An arginine on one helix of the target, a VOC domain-containing protein from Bacillales, lies amid glutamates, a leucine and a lysine, with a strand running nearby. The binder facing it is a nanobody. All structures and binding effects described here come from computation, and none is an experimental finding.

Target: MKILKILHRIYLASEQLDSMVSFYEQLLQEKCSLRFSYPQVGLELAQVGSFLLIAGKEEALQPFRAIQLTVLVESMEEAQRVLLKEGAQILVEPKQVPTGWNMRVKHPDGIIVEYVEHKR

Starting nanobody: QVQLQESGGGSVQAGGSLRLSCVASGSISSINYFDWYRQAPGKQRELVAGILSAGITIYGDFVKGRFTISRDNAKNTVYLQMDSLKPEDTAVYYCAAWSTKGGRRADEYWGHGTQVTVSS

Predicted structure:
């Protein structure tokens, strides 16, 4: 299993997103590398370095607040195989999204992680 | 309880093609993924290809684009298309399936294997 990147998730009200993007850009001395809307779930997302900023109304955020990390992997199939072998629990099976595939997993220590494979 | 039955093995000259089939029956709704494994005499069993219920695939490094796994959900059948066969591909090929319960790895099932022989 090859992990490409680990992102810490930061949940924000919609009006906080621009200021917090600016804050993390200054803190890290890095520009926002990705910013997009996910209107199907009422969220806007921005990545700055190893942080994934997730903004929306509280109702839209609530289903995702328990997820602590996003882990980018080279292969979703290999990730799921390894995670199941090592005693993790698949909470949400891999689902196709516009950017590729997402899966939600509970690790044996109880943390909840979203595993992501980008298309390609 | 799941039963797996392989077919399509046989003898072929180097450079030839074979298509293996694996028909699944029984309580198949719980199956998380299907695999093809192979074992040559005196060697360890090795993963050839795997496919998740969502259609995401993985291949062993030795495959190098020569084999393709696919799935026909209507027929509960998993295929392995093997092209550009080499004498090194001579082995017994096994279909395997893995179930989950509550998002955790549960049972594994194996077919009886089908012999593939590639002559130079």
């Amino acid at each position: 299993m090859k992990i490409l990147k680990i992102l810490h998730r930061i949940y924000l009200a919609s009006e906080q997103l621009d200021s917090m993007v600016s804050f993390y850009e200054q803190l890290l001395q890095e520009k926002c590398s990705l910013r997009f809307s996910y209107p199907q779930v009422g969220l806007e997302l921005a990545q700055v370095g190893s942080f994934l900023l997730i903004a929306g109304k509280e109702e839209a955020l609530q289903p995702f607040r328990a997820i602590q990390l996003t882990v980018l992997v080279e292969s979703m199939e290999e990730a799921q195989r390894v995670l199941l072998k090592e005693g993790a629990q698949i909470l949400v099976e891999p689902k196709q999204v516009p950017t590729g595939w997402n899966m939600r997993v509970k690790h044996p220590d109880g943390i909840i992680v979203e595993y992501v494979e980008h298309k390609r | 309880q799941v039963q797996l039955q392989e077919s399509g093995g046989g003898s072929v000259q180097a450079g030839g093609s074979l298509r293996l089939s694996c028909v699944a029956s029984g309580s198949i709704s719980s199956i998380n993924y299907f695999d093809w494994y192979r074992q040559a005499p005196g060697k360890q069993r090795e993963l050839v290809a795997g496919i998740l219920s969502a259609g995401i695939t993985i291949y062993g490094d030795f495959v190098k684009g020569r084999f393709t796994i696919s799935r026909d959900n209507a027929k509960n059948t998993v295929y392995l298309q093997m092209d550009s066969l080499k004498p090194e591909d001579t082995a017994v090929y096994y279909c395997a399936a893995w179930s989950t319960k509550g998002g955790r790895r549960a049972d594994e099932y194996w077919g009886h294997g089908t012999q593939v022989t590639v002559s130079s």

Numbering is sequential along each chain, with no antibody scheme applied. At the start, the arginine, target R81, forms a salt bridge with binder D35 and lies against binder Y33. The nanobody's CDR2 covers the target around E77, while CDR3 reaches strand residues Q89 and I90. Each candidate carries mutations in the nanobody and is compared with the reference, the best design so far.

## Candidate 1

I56->F enlarges a CDR2 residue that rests on target M76, P94 and W101. After this mutation, the binder is predicted to lose affinity relative to the reference. No reliable pose emerges; the ring may fit this hydrophobic patch poorly in the starting arrangement.

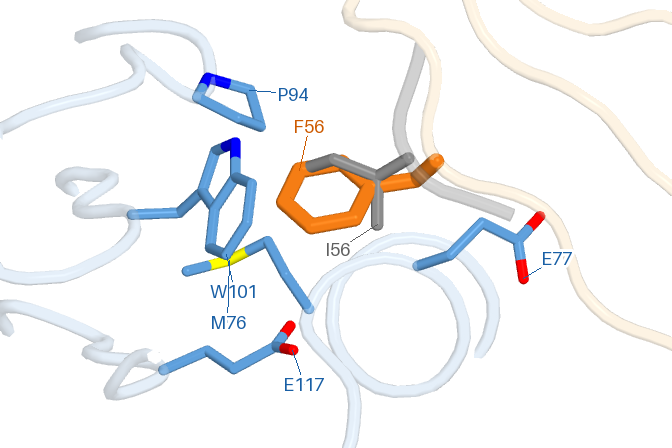
I56->F near target M76, P94 and W101, with the old side chain gray, the new one orange and target residues blue. Throughout, dashed lines are the polar contacts of just the one model drawn; some don't hold up in repeat predictions, and the text doesn't count them.

## Candidate 2

N32->L and Y33->H in CDR1 accompany I56->Y and R104->F. N32 grazes target Q80, L84 and E93, Y33 lies against R81, and I56 covers the hydrophobic patch. In CDR3, R104 touches target Q89 and hydrogen-bonds to the G87 backbone. The modelled complex shows impaired binding. Its geometry is uncertain, and although phenylalanine cannot replace arginine as a side-chain hydrogen-bond donor, any of the four could be responsible.

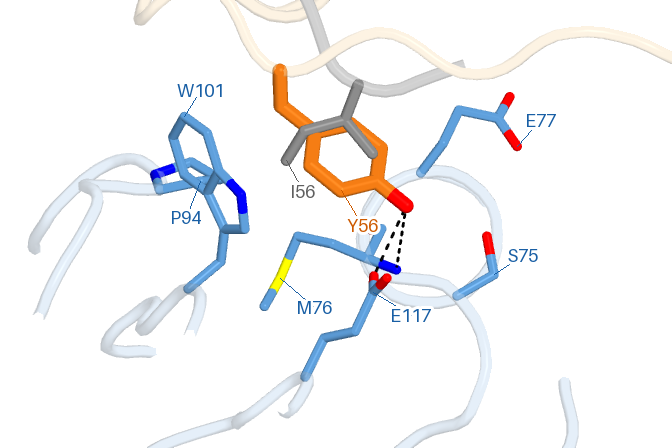
I56->Y beside target M76, P94 and W101.

## Candidate 3

L52->F alters a CDR2 leucine lying against target E77 and Q80. Versus the reference, this variant is predicted to be the weaker binder. It has no dependable placement, perhaps because a rigid ring is awkward between these polar side chains.

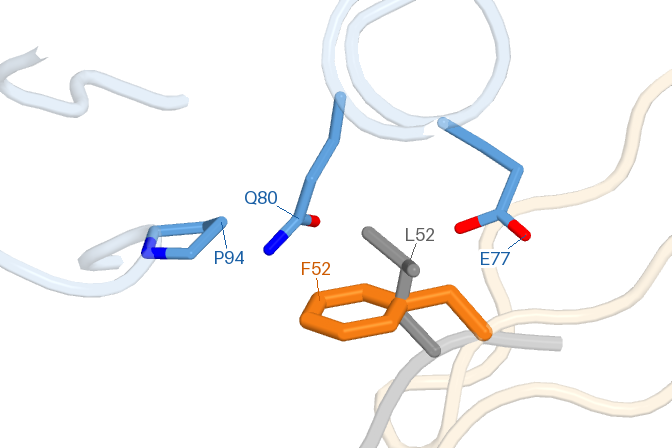
L52->F near target E77 and Q80.

## Candidate 4

Y33->W enlarges the ring against target R81, while G103->I changes a CDR3 glycine whose backbone hydrogen-bonds to that of target I90. In a word, the prediction is worse. The pose is unresolved. Glycine adopts conformations that branched residues resist, so the backbone pairing may suffer, though the tryptophan could also contribute.

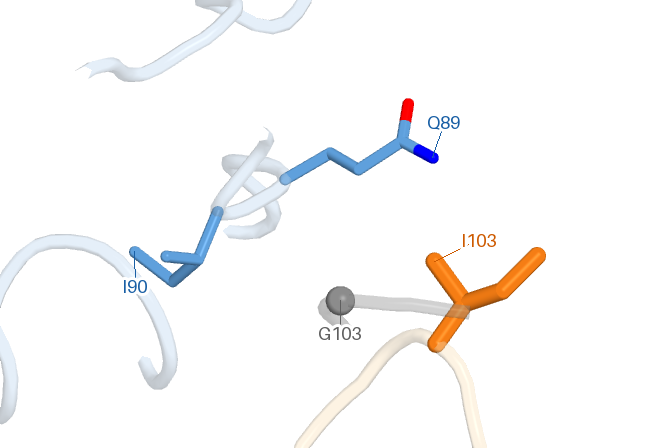
Overlay of G103->I at target Q89 and I90.

## Candidate 5

L52->K and G103->E put charges at the contact with target E77 and Q80 and at the backbone link to target I90. Affinity is expected to fall below that of the reference. Lysine might complement E77, but no credible pose supports this, and losing the glycine may again be costly.

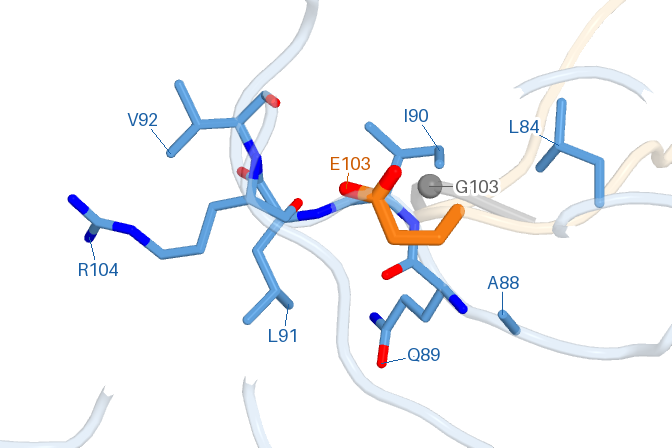
Overlay of G103->E near target A88, Q89 and I90.

## Candidate 6

G50->Y adds a ring to a CDR2 position that only brushes target E77 and R81. Following this mutation, the complex shows greatly improved predicted binding, and the candidate becomes the reference.

Y50 now lies against R81, probably filling vacant space with an aromatic surface that suits arginine. The pose shifts: binder Y33 reaches target L84, framework Y37 hydrogen-bonds to target K85, and binder L52 trades Q80 for E78. Binder I56 leaves target M76, and binder D35 moves away from the like charge of E77, which may also help.

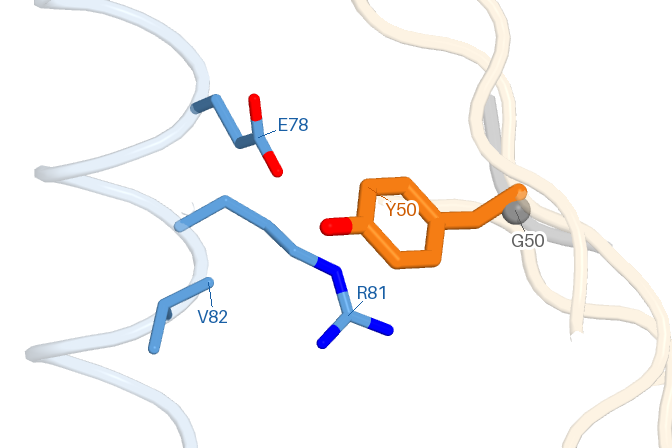
Overlay of G50->Y beside target E78, R81 and V82.

## Candidate 7

L52->N and I58->V both lie in CDR2, where L52 now touches target E77, E78 and R81, and I58 touches E78. This variant is probably the stronger binder, and both mutations carry forward.

N52 hydrogen-bonds to E77, and V58 keeps the E78 contact. Binder Y50 gains packing and a hydrogen bond with E77, and Y37 bonds to R81, while binder S53 and A54 lose their bonds to E77. An amide plausibly suits the carboxylate better than leucine does, but neither mutation is tested alone.

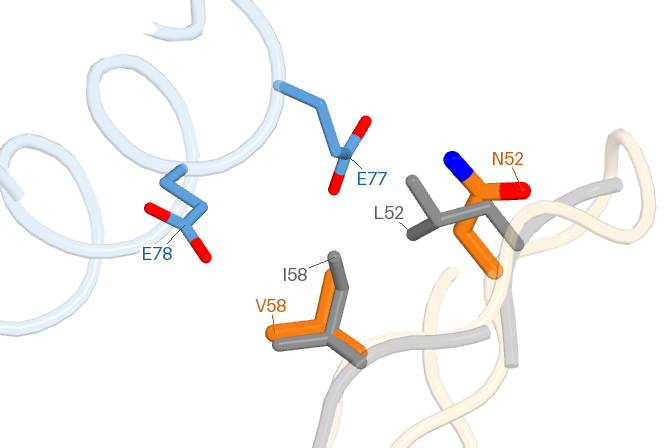
Overlay of L52->N and I58->V at target E77 and E78.

## Candidate 8

D35->E, Y50->K, N52->M and G102->N arrive together. D35 pairs with target R81, Y50 touches R81 and E77, N52 bonds to E77, and the G102 backbone bonds to target Q89. The computed verdict is much worse. No trustworthy pose remains, and with so much of the polar network changed, the cause cannot be singled out.

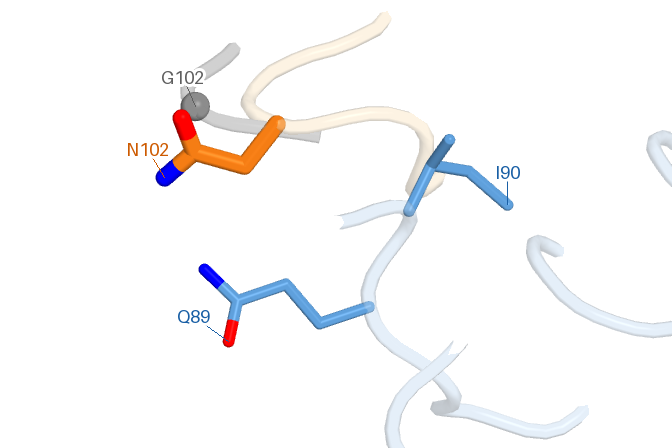
Overlay of G102->N at target Q89 and I90.

## Candidate 9

Y33->W and Y50->H change the rings against target R81. They come with T100->S, at the CDR3 contact with target L84, and G103->F, at the link to I90. The binder is predicted to suffer a large loss in affinity. Its placement is unclear; reshaped packing around the arginine and a less flexible CDR3 are both possible causes.

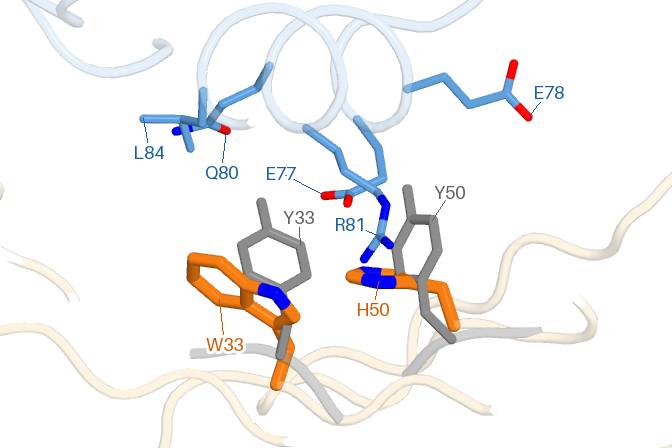
Overlay of Y33->W and Y50->H around target E77, R81 and L84.

## Candidate 10

I56->F returns in a new setting, with I56 now resting on target E77. The modelled complex shows severely impaired binding. It settles into no convincing pose, suggesting that the loop, as it stands, cannot accommodate the ring.

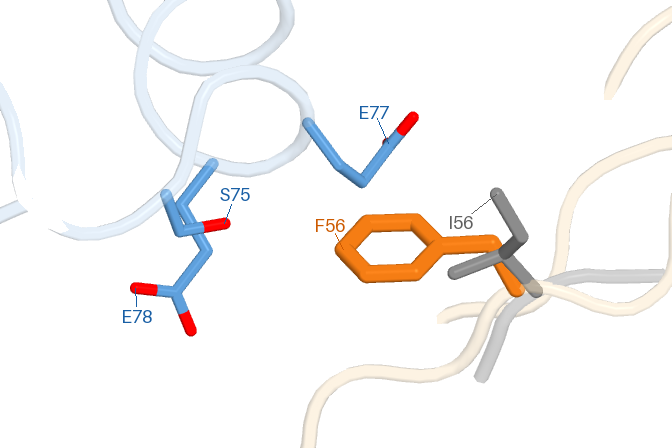
Overlay of I56->F near target S75, E77 and E78.

## Candidate 11

I56->F is now joined by N32->K, A54->G and S99->T, one in each CDR. I56 touches target E77, while the other three positions have no steady target contact. Versus the reference, this variant is predicted to bind more strongly, and all four mutations are kept.

F56 spreads over E77 and E78, K32 skims target Q80 and E93, and G54 and T99 make no lasting contact. Binder Y33 gains a hydrogen bond to the R81 backbone, while Y37 loses its bond to R81 and Y50 disengages from E77. Since I56->F alone fares badly against the same reference, something among its companions makes the difference. G54 might let CDR2 bend to seat the ring, but the contacts do not establish this.

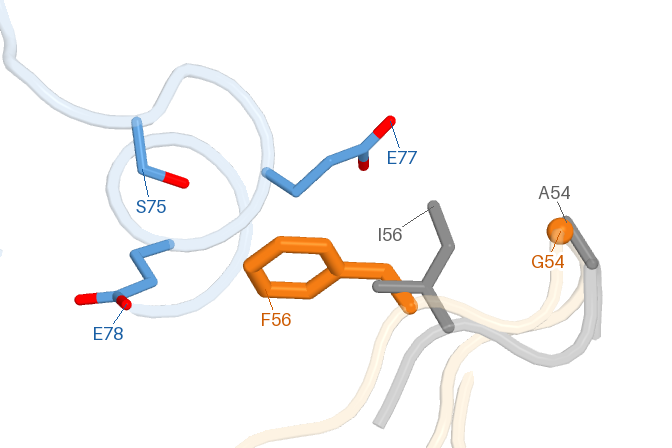
I56->F and A54->G near target S75, E77 and E78.

## Candidate 12

D35->Q neutralizes the salt-bridge partner of target R81, and G103->T branches the residue paired with target I90. In short, predicted binding is far worse. No pose is well supported, and either the missing charge or a strained backbone could account for it.

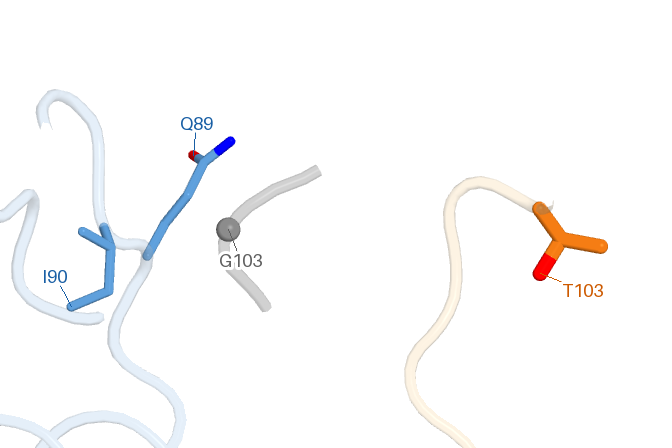
Overlay of G103->T at target Q89 and I90.

## Candidate 13

Y50->K replaces a ring against target R81, and G102->Q alters the residue whose backbone bonds to target Q89. A steep drop in affinity is expected. The binder cannot be placed with confidence. Lysine would bring positive charge close to the arginine, and glutamine may restrict the CDR3 turn.

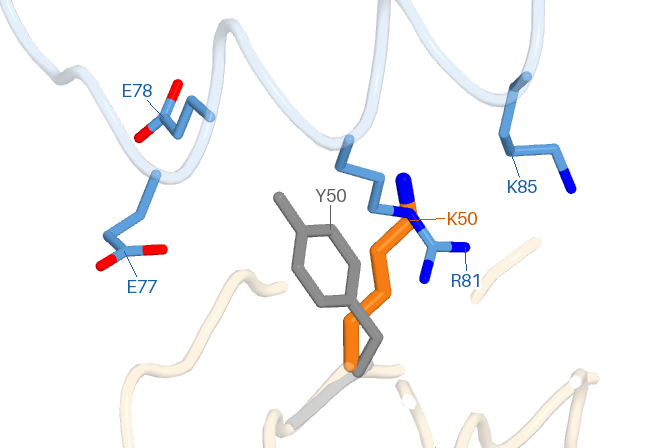
Overlay of Y50->K among target E78, R81 and K85.

## Candidate 14

K32->G, Y50->E, F56->H and R105->Y span all three CDRs. K32 skims target Q80 and E93, Y50 touches R81, F56 covers E77 and E78, and R105 lies against K85 despite their like charges. The computed complex shows heavily impaired binding, and its geometry is undetermined. Glutamate at 50 could attract R81 but would also approach the target's glutamates; its share of the loss is unknown.

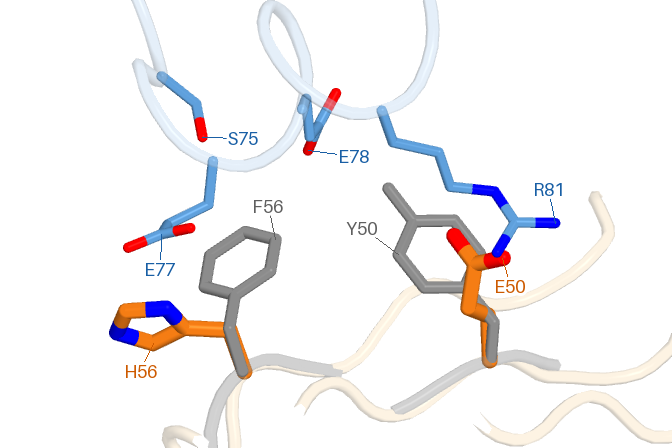
Overlay of Y50->E and F56->H near target E77, E78 and R81.

## Candidate 15

D35->Y exchanges the acid paired with target R81 for a ring. This variant is predicted to be by far the weaker binder. No reliable pose is found. As the only mutation, it suggests that position 35 needs its charge, its small size or both.

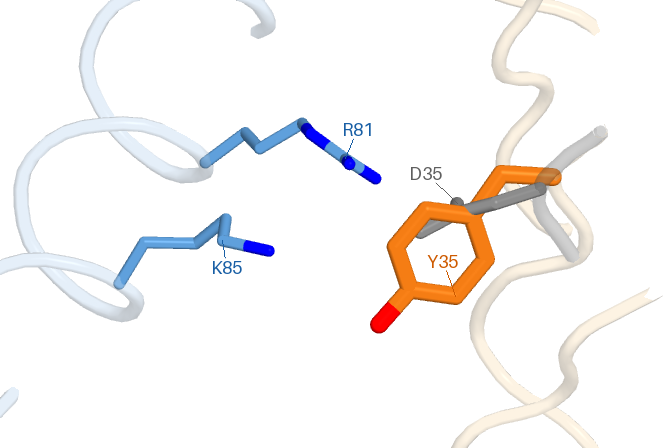
Overlay of D35->Y near target R81 and K85.

## Candidate 16

Y50->L puts an aliphatic side chain in place of the ring against target R81. The prediction, in a word, is worse. L50 still touches R81, but binder V58 loses contact with target E78. Leucine seems to fill enough space to preserve a pose, while lacking tyrosine's reach and flat face.

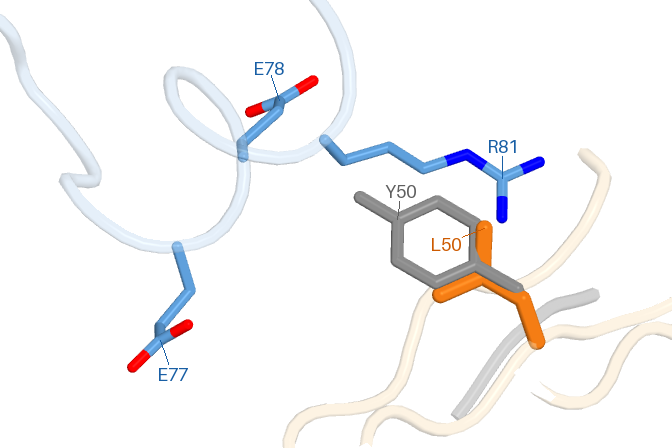
Y50->L beside target E77, E78 and R81.

## Candidate 17

Y50->G and F56->I restore the starting residues at the contacts with target R81 and with E77 and E78. The binder is expected to lose much of its affinity relative to the reference. No clear pose survives, which fits the earlier benefit of filling position 50, although the two reversions cannot be separated.

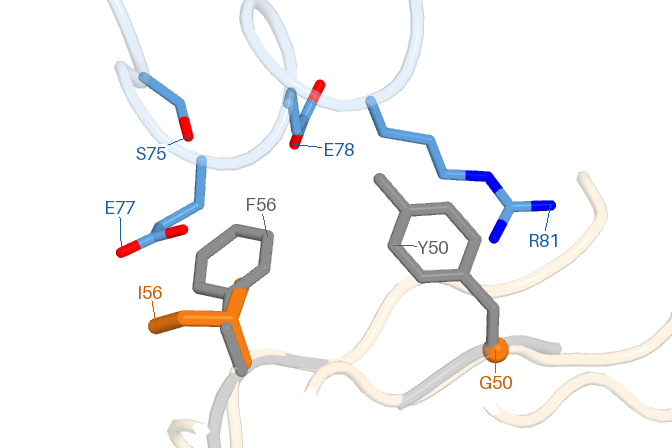
Overlay of Y50->G and F56->I near target E77, E78 and R81.

## What the target asks of a binder

The best design is candidate 11, carrying N32->K, G50->Y, L52->N, A54->G, I56->F, I58->V and S99->T. Its predicted binding is far better than that of the start, with moderate confidence in the modelled interface.

Final nanobody: QVQLQESGGGSVQAGGSLRLSCVASGSISSIKYFDWYRQAPGKQRELVAYINSGGFTVYGDFVKGRFTISRDNAKNTVYLQMDSLKPEDTAVYYCAAWTTKGGRRADEYWGHGTQVTVSS

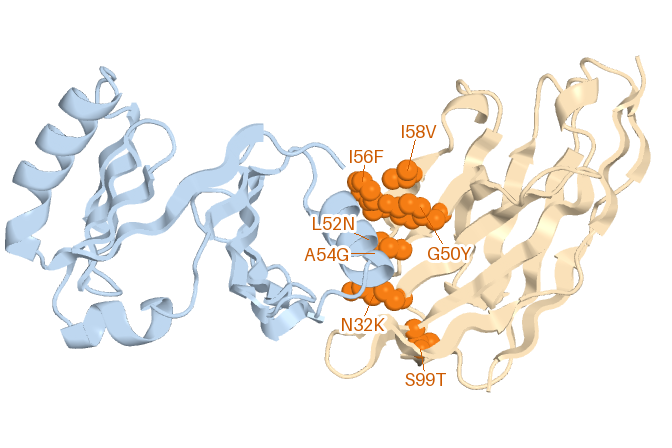
The whole final complex, with the target pale blue, the binder pale orange and side chains that differ from the start as orange spheres.

The predictions favor surrounding target R81 with a short acid at binder position 35 and aromatic surfaces from Y33, Y50 and W98. Tyrosine at 50 has the clearest support from single mutations. Target L84 is covered by binder W98 and T100, and target K85 hydrogen-bonds to binder Y37.

At target E77 and E78, the favored combination is a hydrogen-bonding asparagine at 52, valine at 58 and phenylalanine at 56, the last only in the company of K32, G54 and T99. At the strand, the models favor glycines at 102 and 103, bonding through their backbones to target Q89 and I90, with binder R104 also engaging Q89.

The predictions argue against a ring at 35, against leaving 50 empty or making it aliphatic, and against enlarging 56 in isolation. Charges at 50 and replacements of either CDR3 glycine also appear only in poorer candidates, though always alongside other mutations, so those cautions are less certain.